# Mutating a helical minibinder against a RidA family protein

We start with a 94-residue, three-helix minibinder that lays its third helix across its target, a RidA family protein from Gammaproteobacteria.

Target sequence: MSNYAVDPDGLFKFDGFHQVMVSTGTKTIYIAGQVAFDKDMNFVGKGDYKAQAVQAFQNIAIAVQAAEATPHDVVSSTIYIKGLNADAVQQVMMGMATALEGQPFPAHAYNIVGVAALSDPDVLIEVSAIAVTN

Starting binder: GGKLLKSLLSLREMIDESQEIIKYLKENGEDKEKLDKKDEQLDKMKEYIDEQIEKVKNGELDDNFVNRFLKAAAIAVVYGLGELKFLKKKKEAQ

Here is the predicted structure of the unmutated complex.
């Protein structure tokens, strides 16, 4: 496998997240920020953090598959949340845990960042990701 | 105030659900050692959450620390429950 997780004893550990992902693969895939728009620019989940997270991570899955990879090849992402608070994070994690037809998007190295605004007033979530494969 | 209490109670319910699934998985031959370790982690989170619920009821708040914990707990508890539900479905299909 070209990617593996490292969760060192010197850093905290919890499920759904890795402190370090190491890649030895030869193909790096850069994925544009994904928001809750479908291919026809229909917006999914107005006012709904969970629904927008589901769609955003599904869009990441679509993007990696187009590059002949899978969601397991995602090694890094940034999750941008407008109006960041504990409930918003809870809803976003629920979306991530069910994004792949009710199954979890694989754990990887990611950060969650609160922002004042995203590209459209209705957008609550944006996910930027990097995948690596051979 | 009320949003903090709601968040704490929601996580508390998810921990209970997670521990019910863990019990089912242990009774159906899944890896007891790994599941016992997850149970211990959930017990520690449950103790902390119950303490914070009591503080909220008493009007004693430390919003900054509790909010940092709730974000980390949301990742661990919510994602972990999703994984447990998937494993339970897989076991039931056997």
């Amino acid at each position: 496998m070209s990617n593996y997780a490292v969760d060192p004893d010197g850093l905290f550990k919890f499920d759904g997240f890795h402190q370090v992902m190491v890649s030895t693969g030869t193909k790096t895939i850069y994925i544009a920020g994904q928001v809750a728009f479908d291919k026809d620019m229909n917006f999914v989940g107005k006012g709904d953090y969970k629904a927008q997270a589901v769609q955003a991570f599904q869009n990441i899955a679509i993007a990696v598959q187009a590059a002949e990879a899978t969601p397991h090849d995602v090694v890094s992402s940034t999750i941008y949340i407008k109006g960041l608070n504990a409930d918003a994070v809870q809803q976003v994690m629920m979306g991530m845990a069910t994004a792949l037809e009710g199954q979890p998007f694989p754990a990887h190295a990611y950060n969650i960042v609160g922002v004042a605004a995203l590209s459209d007033p209705d957008v609550l979530i944006e996910v930027s990701a990097i995948a690596v494969t051979n | 105030g009320g949003k903090l209490l709601k968040s704490l109670l929601s996580l508390r319910e998810m921990i209970d659900e997670s521990q019910e699934i863990i019990k089912y998985l242990k009774e159906n031959g899944e890896d007891k050692e790994k599941l016992d370790k997850k149970d211990e982690q959930l017990d520690k989170m449950k103790e902390y959450i119950d303490e914070q619920i009591e503080k909220v009821k008493n009007g004693e708040l430390d919003d900054n620390f509790v909010n940092r914990f709730l974000k980390a707990a949301a990742i661990a508890v919510v994602y972990g429950l999703g994984e447990l539900k998937f494993l339970k479905k897989k076991k039931e299909a056997q």

Every structure and outcome here comes from computer prediction, with nothing measured at the bench.

On helix 3, I75 and V78 lean on target M93, while Y79 hydrogen bonds to the backbone of target F105 and A107. Further along, F86 meets target Q103. From helix 1, S10 hydrogen bonds to target Q90, and from helix 2, K38 forms a salt bridge with target D15.

All mutations are in the binder. We compare each variant with the best design so far, which we call the parent.

## L70H

L70, on helix 3, only grazes target A86. With histidine there, the variant comes out ahead in the prediction and becomes the parent. H70 settles against that alanine, and binder S7, M14 and V66 pick up target D87, M94 and N85, respectively. The gain may reflect a shift in how the whole binder sits.

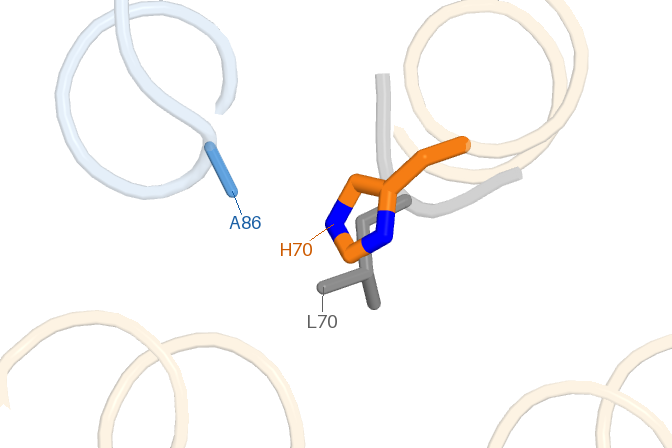
L70H beside target A86, with the old side chain gray, the new one orange and the target's residues blue. These views use one predicted model apiece and draw its polar contacts as dashes; only those that persist from model to model count as bonds in the text.

## F86W

F86 rests against target Q103, and here its ring grows to tryptophan. The mutation is predicted to be tolerated, with no real gain, so we keep the parent. W86 adds a hydrogen bond to the same glutamine, perhaps worth little where water can do the same job.

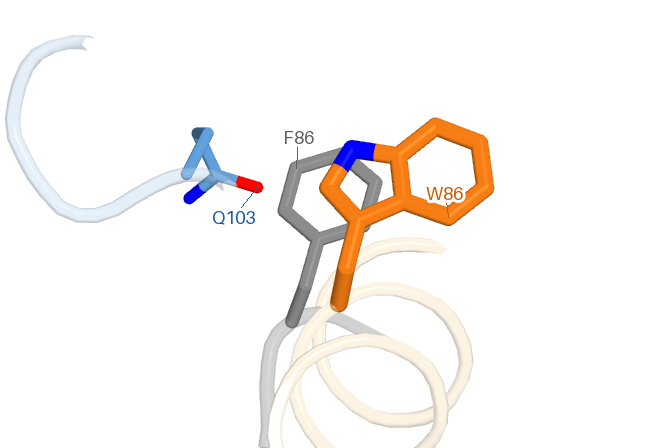
F86W beside target Q103.

## V78D/Y79T

V78 lies against target M93 and M94. Y79, besides its backbone hydrogen bonds, touches target G16, M96, A97 and P104. This variant ranks far worse and is dropped. It has no reliable pose, so we can only infer why: aspartate brings charge to a greasy patch, and threonine lacks tyrosine's reach.

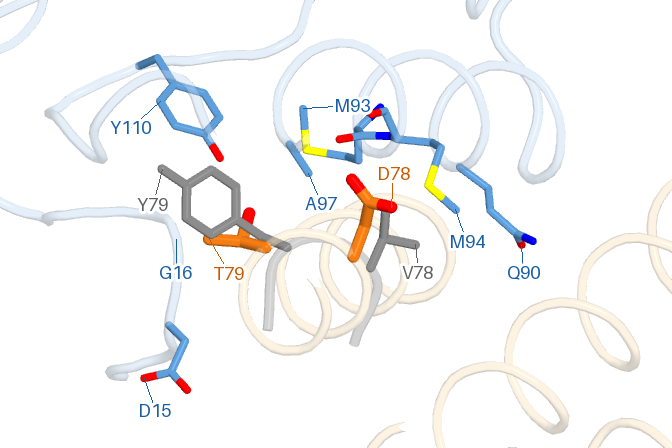
V78D/Y79T laid onto the parent's pose, with target residues including G16, M93, M94 and A97.

## S7T/A76I

S7 on helix 1 touches target D87, and A76 on helix 3 touches target F14. Computed binding goes up, and both mutations carry forward. T7 now meets target A86, while I76 offers more hydrocarbon to target F14, a plausible benefit. Binder Q41 also gains target K13 and F14, and binder E83 is no longer close to the like charge of target D15. We cannot divide the credit.

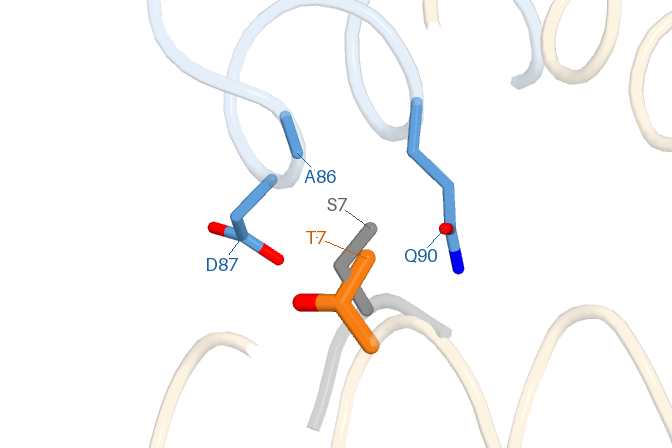
S7T with target A86, D87 and Q90.

## Q41V/Y79F

Q41, on helix 2, touches target F14 and hydrogen bonds to the backbone of target K13; Y79 bonds to the backbone of target F105 and A107. The pair is predicted to be severely damaging, and the parent stays. No dependable pose emerges. Both mutations remove hydrogen-bonding groups, so either loss could be responsible.

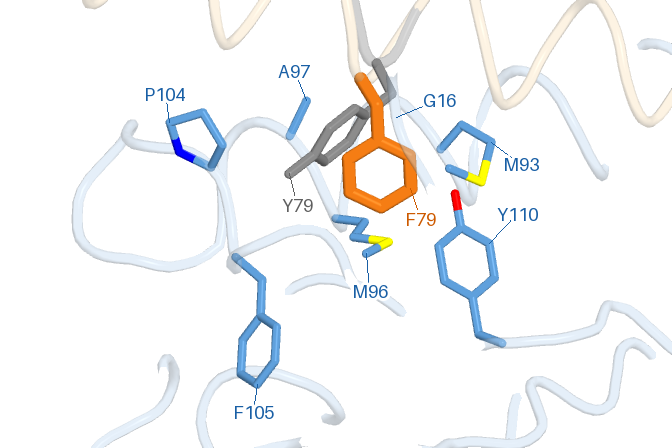
Y79F laid onto the parent's pose, with target residues including G16, M93, P104 and F105.

## V66L/F86W

V66, in the loop before helix 3, touches target N85, and F86 now touches target Q103 and P104. This variant outperforms the parent in silico and replaces it. L66 spreads across target L84, N85 and A86, and W86 extends to target G102. Since tryptophan alone made little difference earlier, the longer leucine is the likelier contributor, although that comparison used another parent.

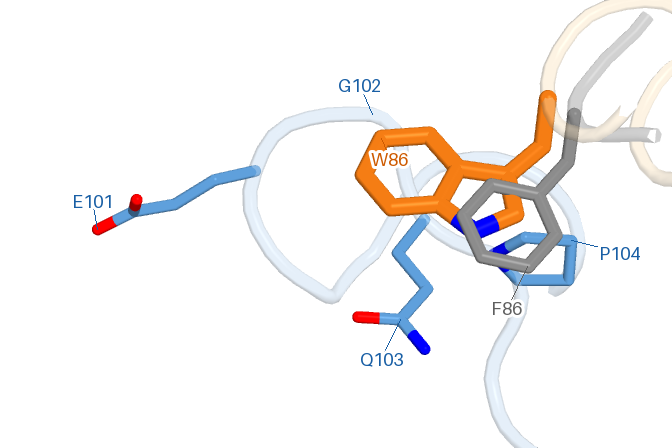
F86W with target E101, G102, Q103 and P104.

## K71Q/V78Y

K71, on helix 3, brushes target V89 and I112, while V78 nestles among target Q90, M93 and M94. Computed binding drops steeply, and we keep neither mutation. The binder cannot be placed with confidence. Tyrosine may be too large for valine's niche, though K71Q could contribute.

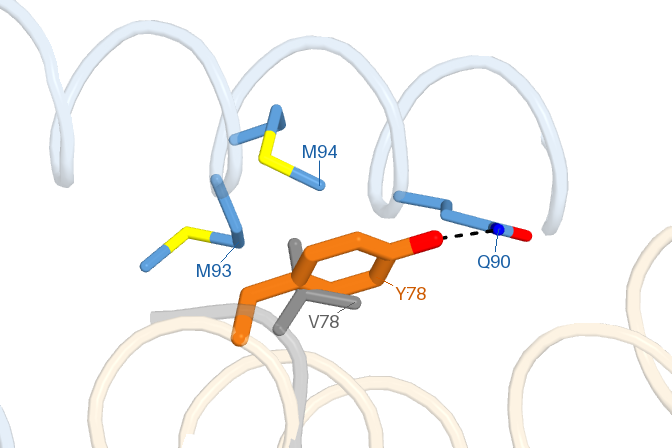
V78Y with target Q90, M93 and M94.

## K3L/H70L/K71V

K3, on helix 1, has no lasting contact; H70 rests on target A86, and K71 skims target V89 and I112. The variant ranks better, and all three mutations stay. L3 now lies against target D87 and binder T7 gains target Q90, while L70 and V71 touch only lightly.

Notice that position 70 is leucine again, so histidine is dispensable in this setting. Trading lysines for nonpolar side chains may suit this edge, but no single mutation is isolated.

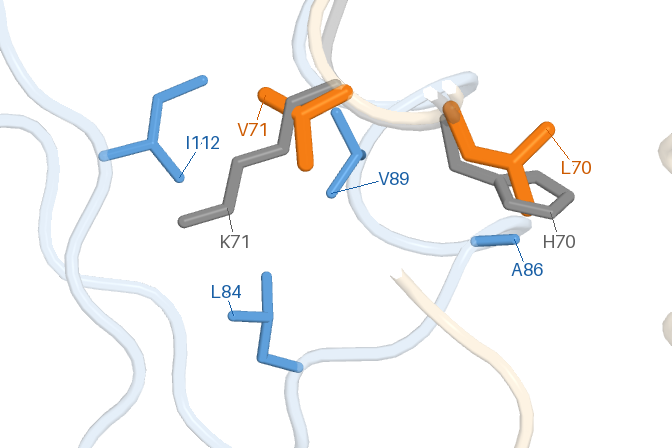
H70L and K71V with target L84, A86, V89 and I112.

## L11M/Q41H/V78I

L11, on helix 1, touches target Q90. Q41 now only grazes target K13 and D15, and V78 still meets target Q90, M93 and M94. The variant comes out far behind in the prediction and is discarded. With no trustworthy pose, contacts cannot tell us why. Even one extra carbon might crowd position 78, but the other mutations remain suspects.

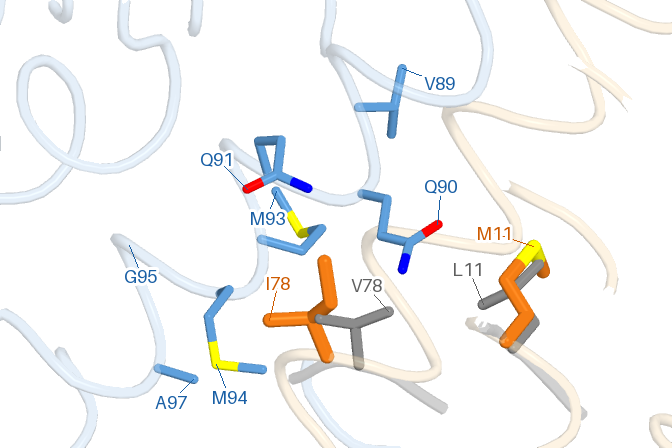
L11M and V78I laid onto the parent's pose, with target residues including Q90, M93 and M94.

## M14Q/K37R/G80T

M14, on helix 1, leans on target M94; K37 on helix 2 and G80 on helix 3 have no steady partners. The combination is predicted to be advantageous and becomes our parent. Q14 hydrogen bonds to target Q90 and T80 to target D15, while R37 stays unengaged. Those bonds plausibly explain the gain, even with binder E83 back near target D15.

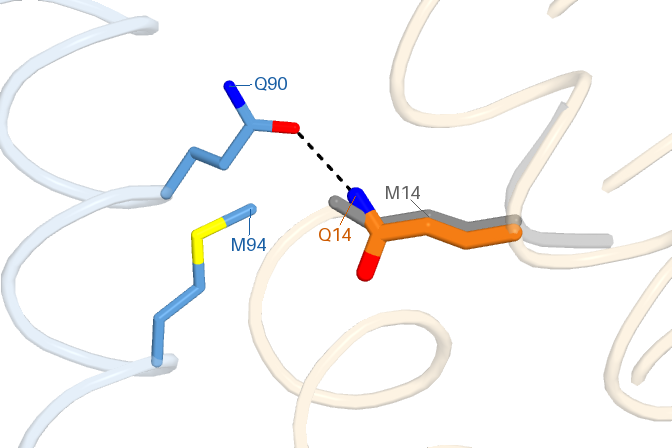
M14Q with target Q90 and M94.

## W86E

W86 covers the target loop at G102, Q103 and P104. With glutamate in its place, computed binding falls sharply, so tryptophan stays. E86 keeps only target Q103, to which it hydrogen bonds, and binder Y79 loses its bond to target A107. This single mutation suggests that a broad ring supports the loop contact in a way that a charged hydrogen-bonding group cannot.

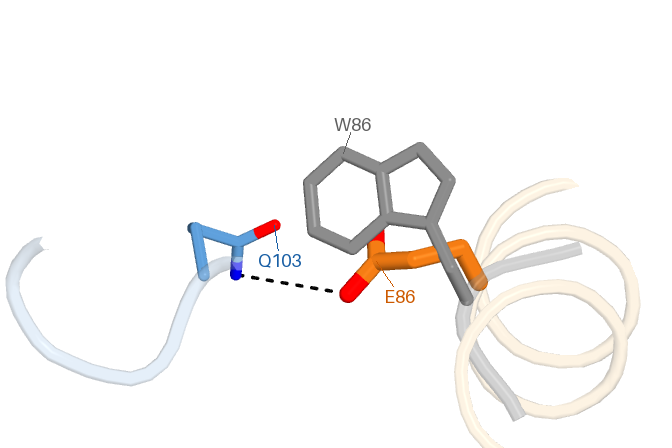
W86E beside target Q103, with the parent laid onto the variant's pose.

## S10N/I75M

S10 hydrogen bonds to target Q90, and I75 presses on target M93. The variant underperforms badly in silico and is set aside. N10 loses the hydrogen bond, while M75 reaches target F17, M93, Y110 and I112. So a wider reach guarantees nothing: the lost bond may outweigh it, or flexible methionine may fit less well.

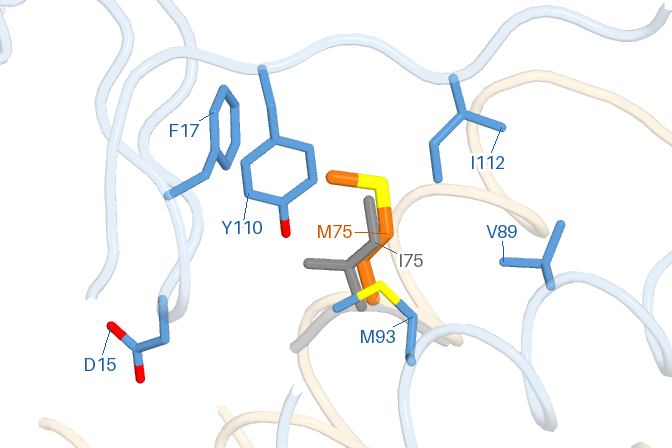
I75M with target residues including F17, M93, Y110 and I112.

## K90E

K90, late in helix 3, makes no sustained target contact. Reversing its charge leaves computed binding about level, and the parent stands. E90 finds no partner either, which probably explains the indifference.

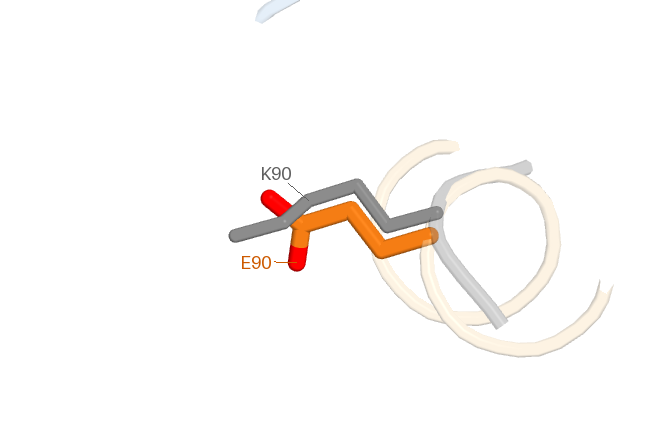
K90E, with no target residue close enough to draw.

## I15V/M45A/F65Y

I15 on helix 1, M45 on helix 2 and F65 in the loop all lack steady target contacts. The variant ranks about the same and is not adopted. The replacements also stay off the interface, and binder Y79 gains target A97 to no evident benefit.

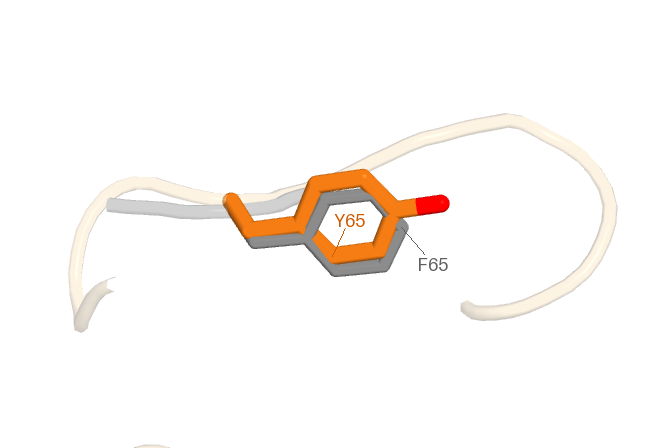
F65Y, with no target residue within drawing range.

## K32E/V56T

K32 and V56 both sit on helix 2 without engaging the target. The prediction is roughly a tie, so the parent remains. Neither new side chain engages it either, presumably leaving the interface undisturbed.

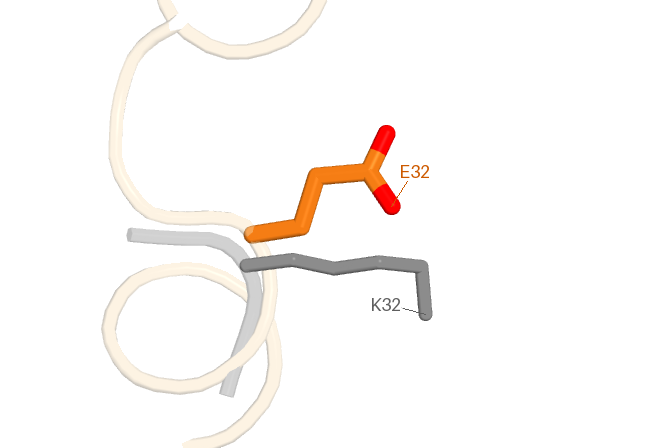
K32E, with no target residue near enough to show.

## A72W/V78Y

A72, on helix 3, lightly touches target F12 and F14, and V78 sits against target Q90, M93 and M94. The pair is predicted to be highly damaging and goes no further. There is no convincing pose. Crowding at position 78 is again plausible, but tryptophan adds considerable bulk of its own.

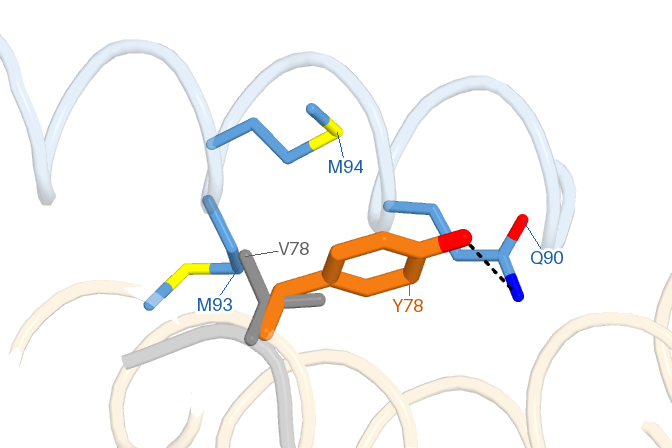
V78Y among target Q90, M93 and M94.

## L3D/L11I/A72Q

L3 touches target D87, L11 touches target Q90, and A72 skims target F12 and F14. This variant ranks far below the parent, which we retain. D3 loses contact, perhaps repelled by the target's aspartate; I11 only brushes target Q90, and Q72 only target F12. Binder T7 also loses target Q90, and Y79 its bond to target A107, suggesting a general loosening.

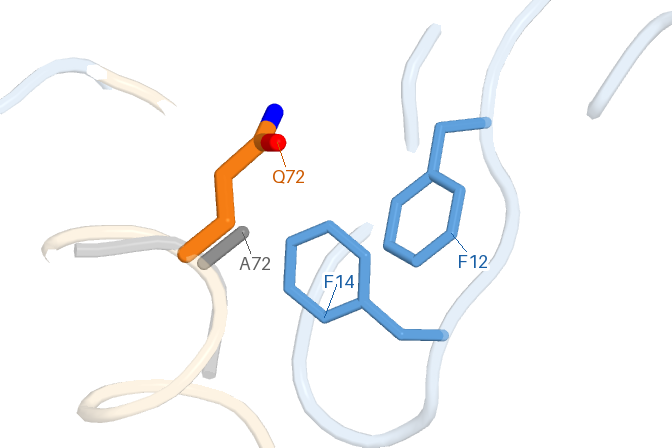
A72Q with target F12 and F14.

## Q14M/W86E

Q14 hydrogen bonds to target Q90, and W86 spans target G102 to P104. Computed binding goes down a long way, and neither mutation is kept. M14 scarcely reaches target Q90, and E86 has just a hydrogen bond to target Q103. Binder Y79 again loses target A107. W86E alone was very costly on this parent, so it could account for the result.

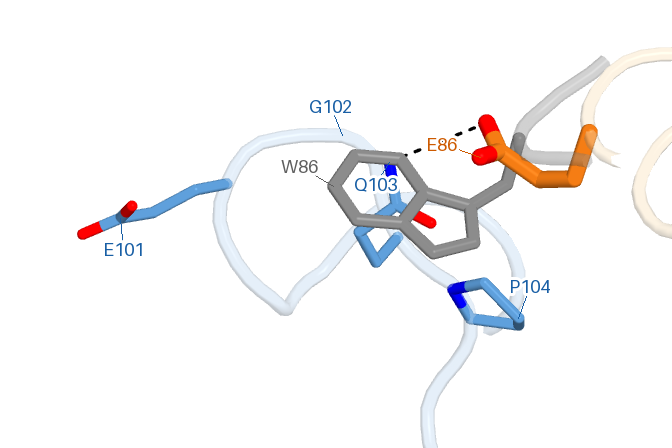
W86E with target E101, G102, Q103 and P104.

## L11Y/Q41E/L70Q

L11 rests on target Q90 and L70 on target A86, while Q41 grazes target K13, F14 and D15. The variant comes out behind in the prediction, leaving the parent in place. Y11 keeps its partner, but Q70 loses contact and E41 brings negative charge close to target D15. Repulsion and lost packing are both reasonable explanations.

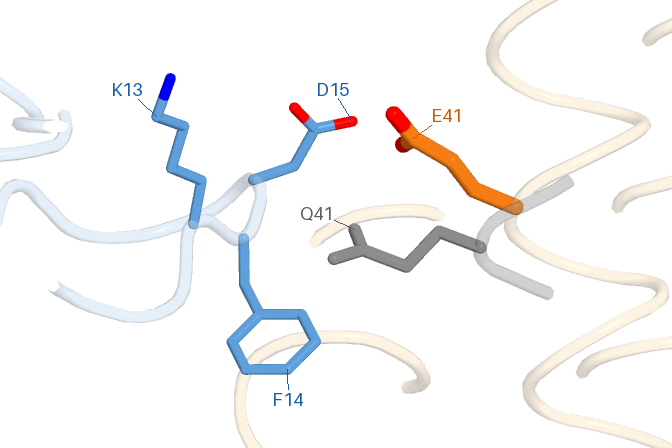
Q41E with target K13, F14 and D15.

## The resulting design: K3L/S7T/M14Q/K37R/V66L/K71V/A76I/G80T/F86W

The best design is the parent established by M14Q/K37R/G80T. It ranks far better than the start, with a confidently predicted interface.

Final binder: GGLLLKTLLSLREQIDESQEIIKYLKENGEDKEKLDRKDEQLDKMKEYIDEQIEKVKNGELDDNFLNRFLVAAAIIVVYTLGELKWLKKKKEAQ

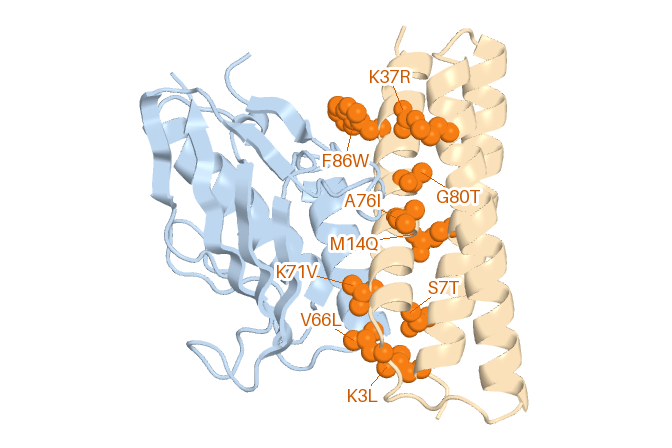
The final complex, with the target pale blue, the binder pale orange and side chains that differ from the start as orange spheres.

So what does this target want? The predictions favor a hydrophobic center on helix 3: I75 and a compact V78 against target M93, with I76 on target F14. They favor tyrosine at 79, bonding to the backbone of target F105 and A107, and an aromatic ring at 86 over the target loop around Q103.

Around that center, they favor packing from L3, T7, L11 and L66 along target L84 to Q90. Polar side chains belong where they have partners: S10 and Q14 for target Q90, K38 and T80 for target D15.

The clearest thing to avoid is glutamate at 86. The predictions also disfavor larger or charged residues at 78, loss of the tyrosine at 79, bulk at 72, and new acids facing target D15 or D87, although those warnings all rest on variants that combine mutations.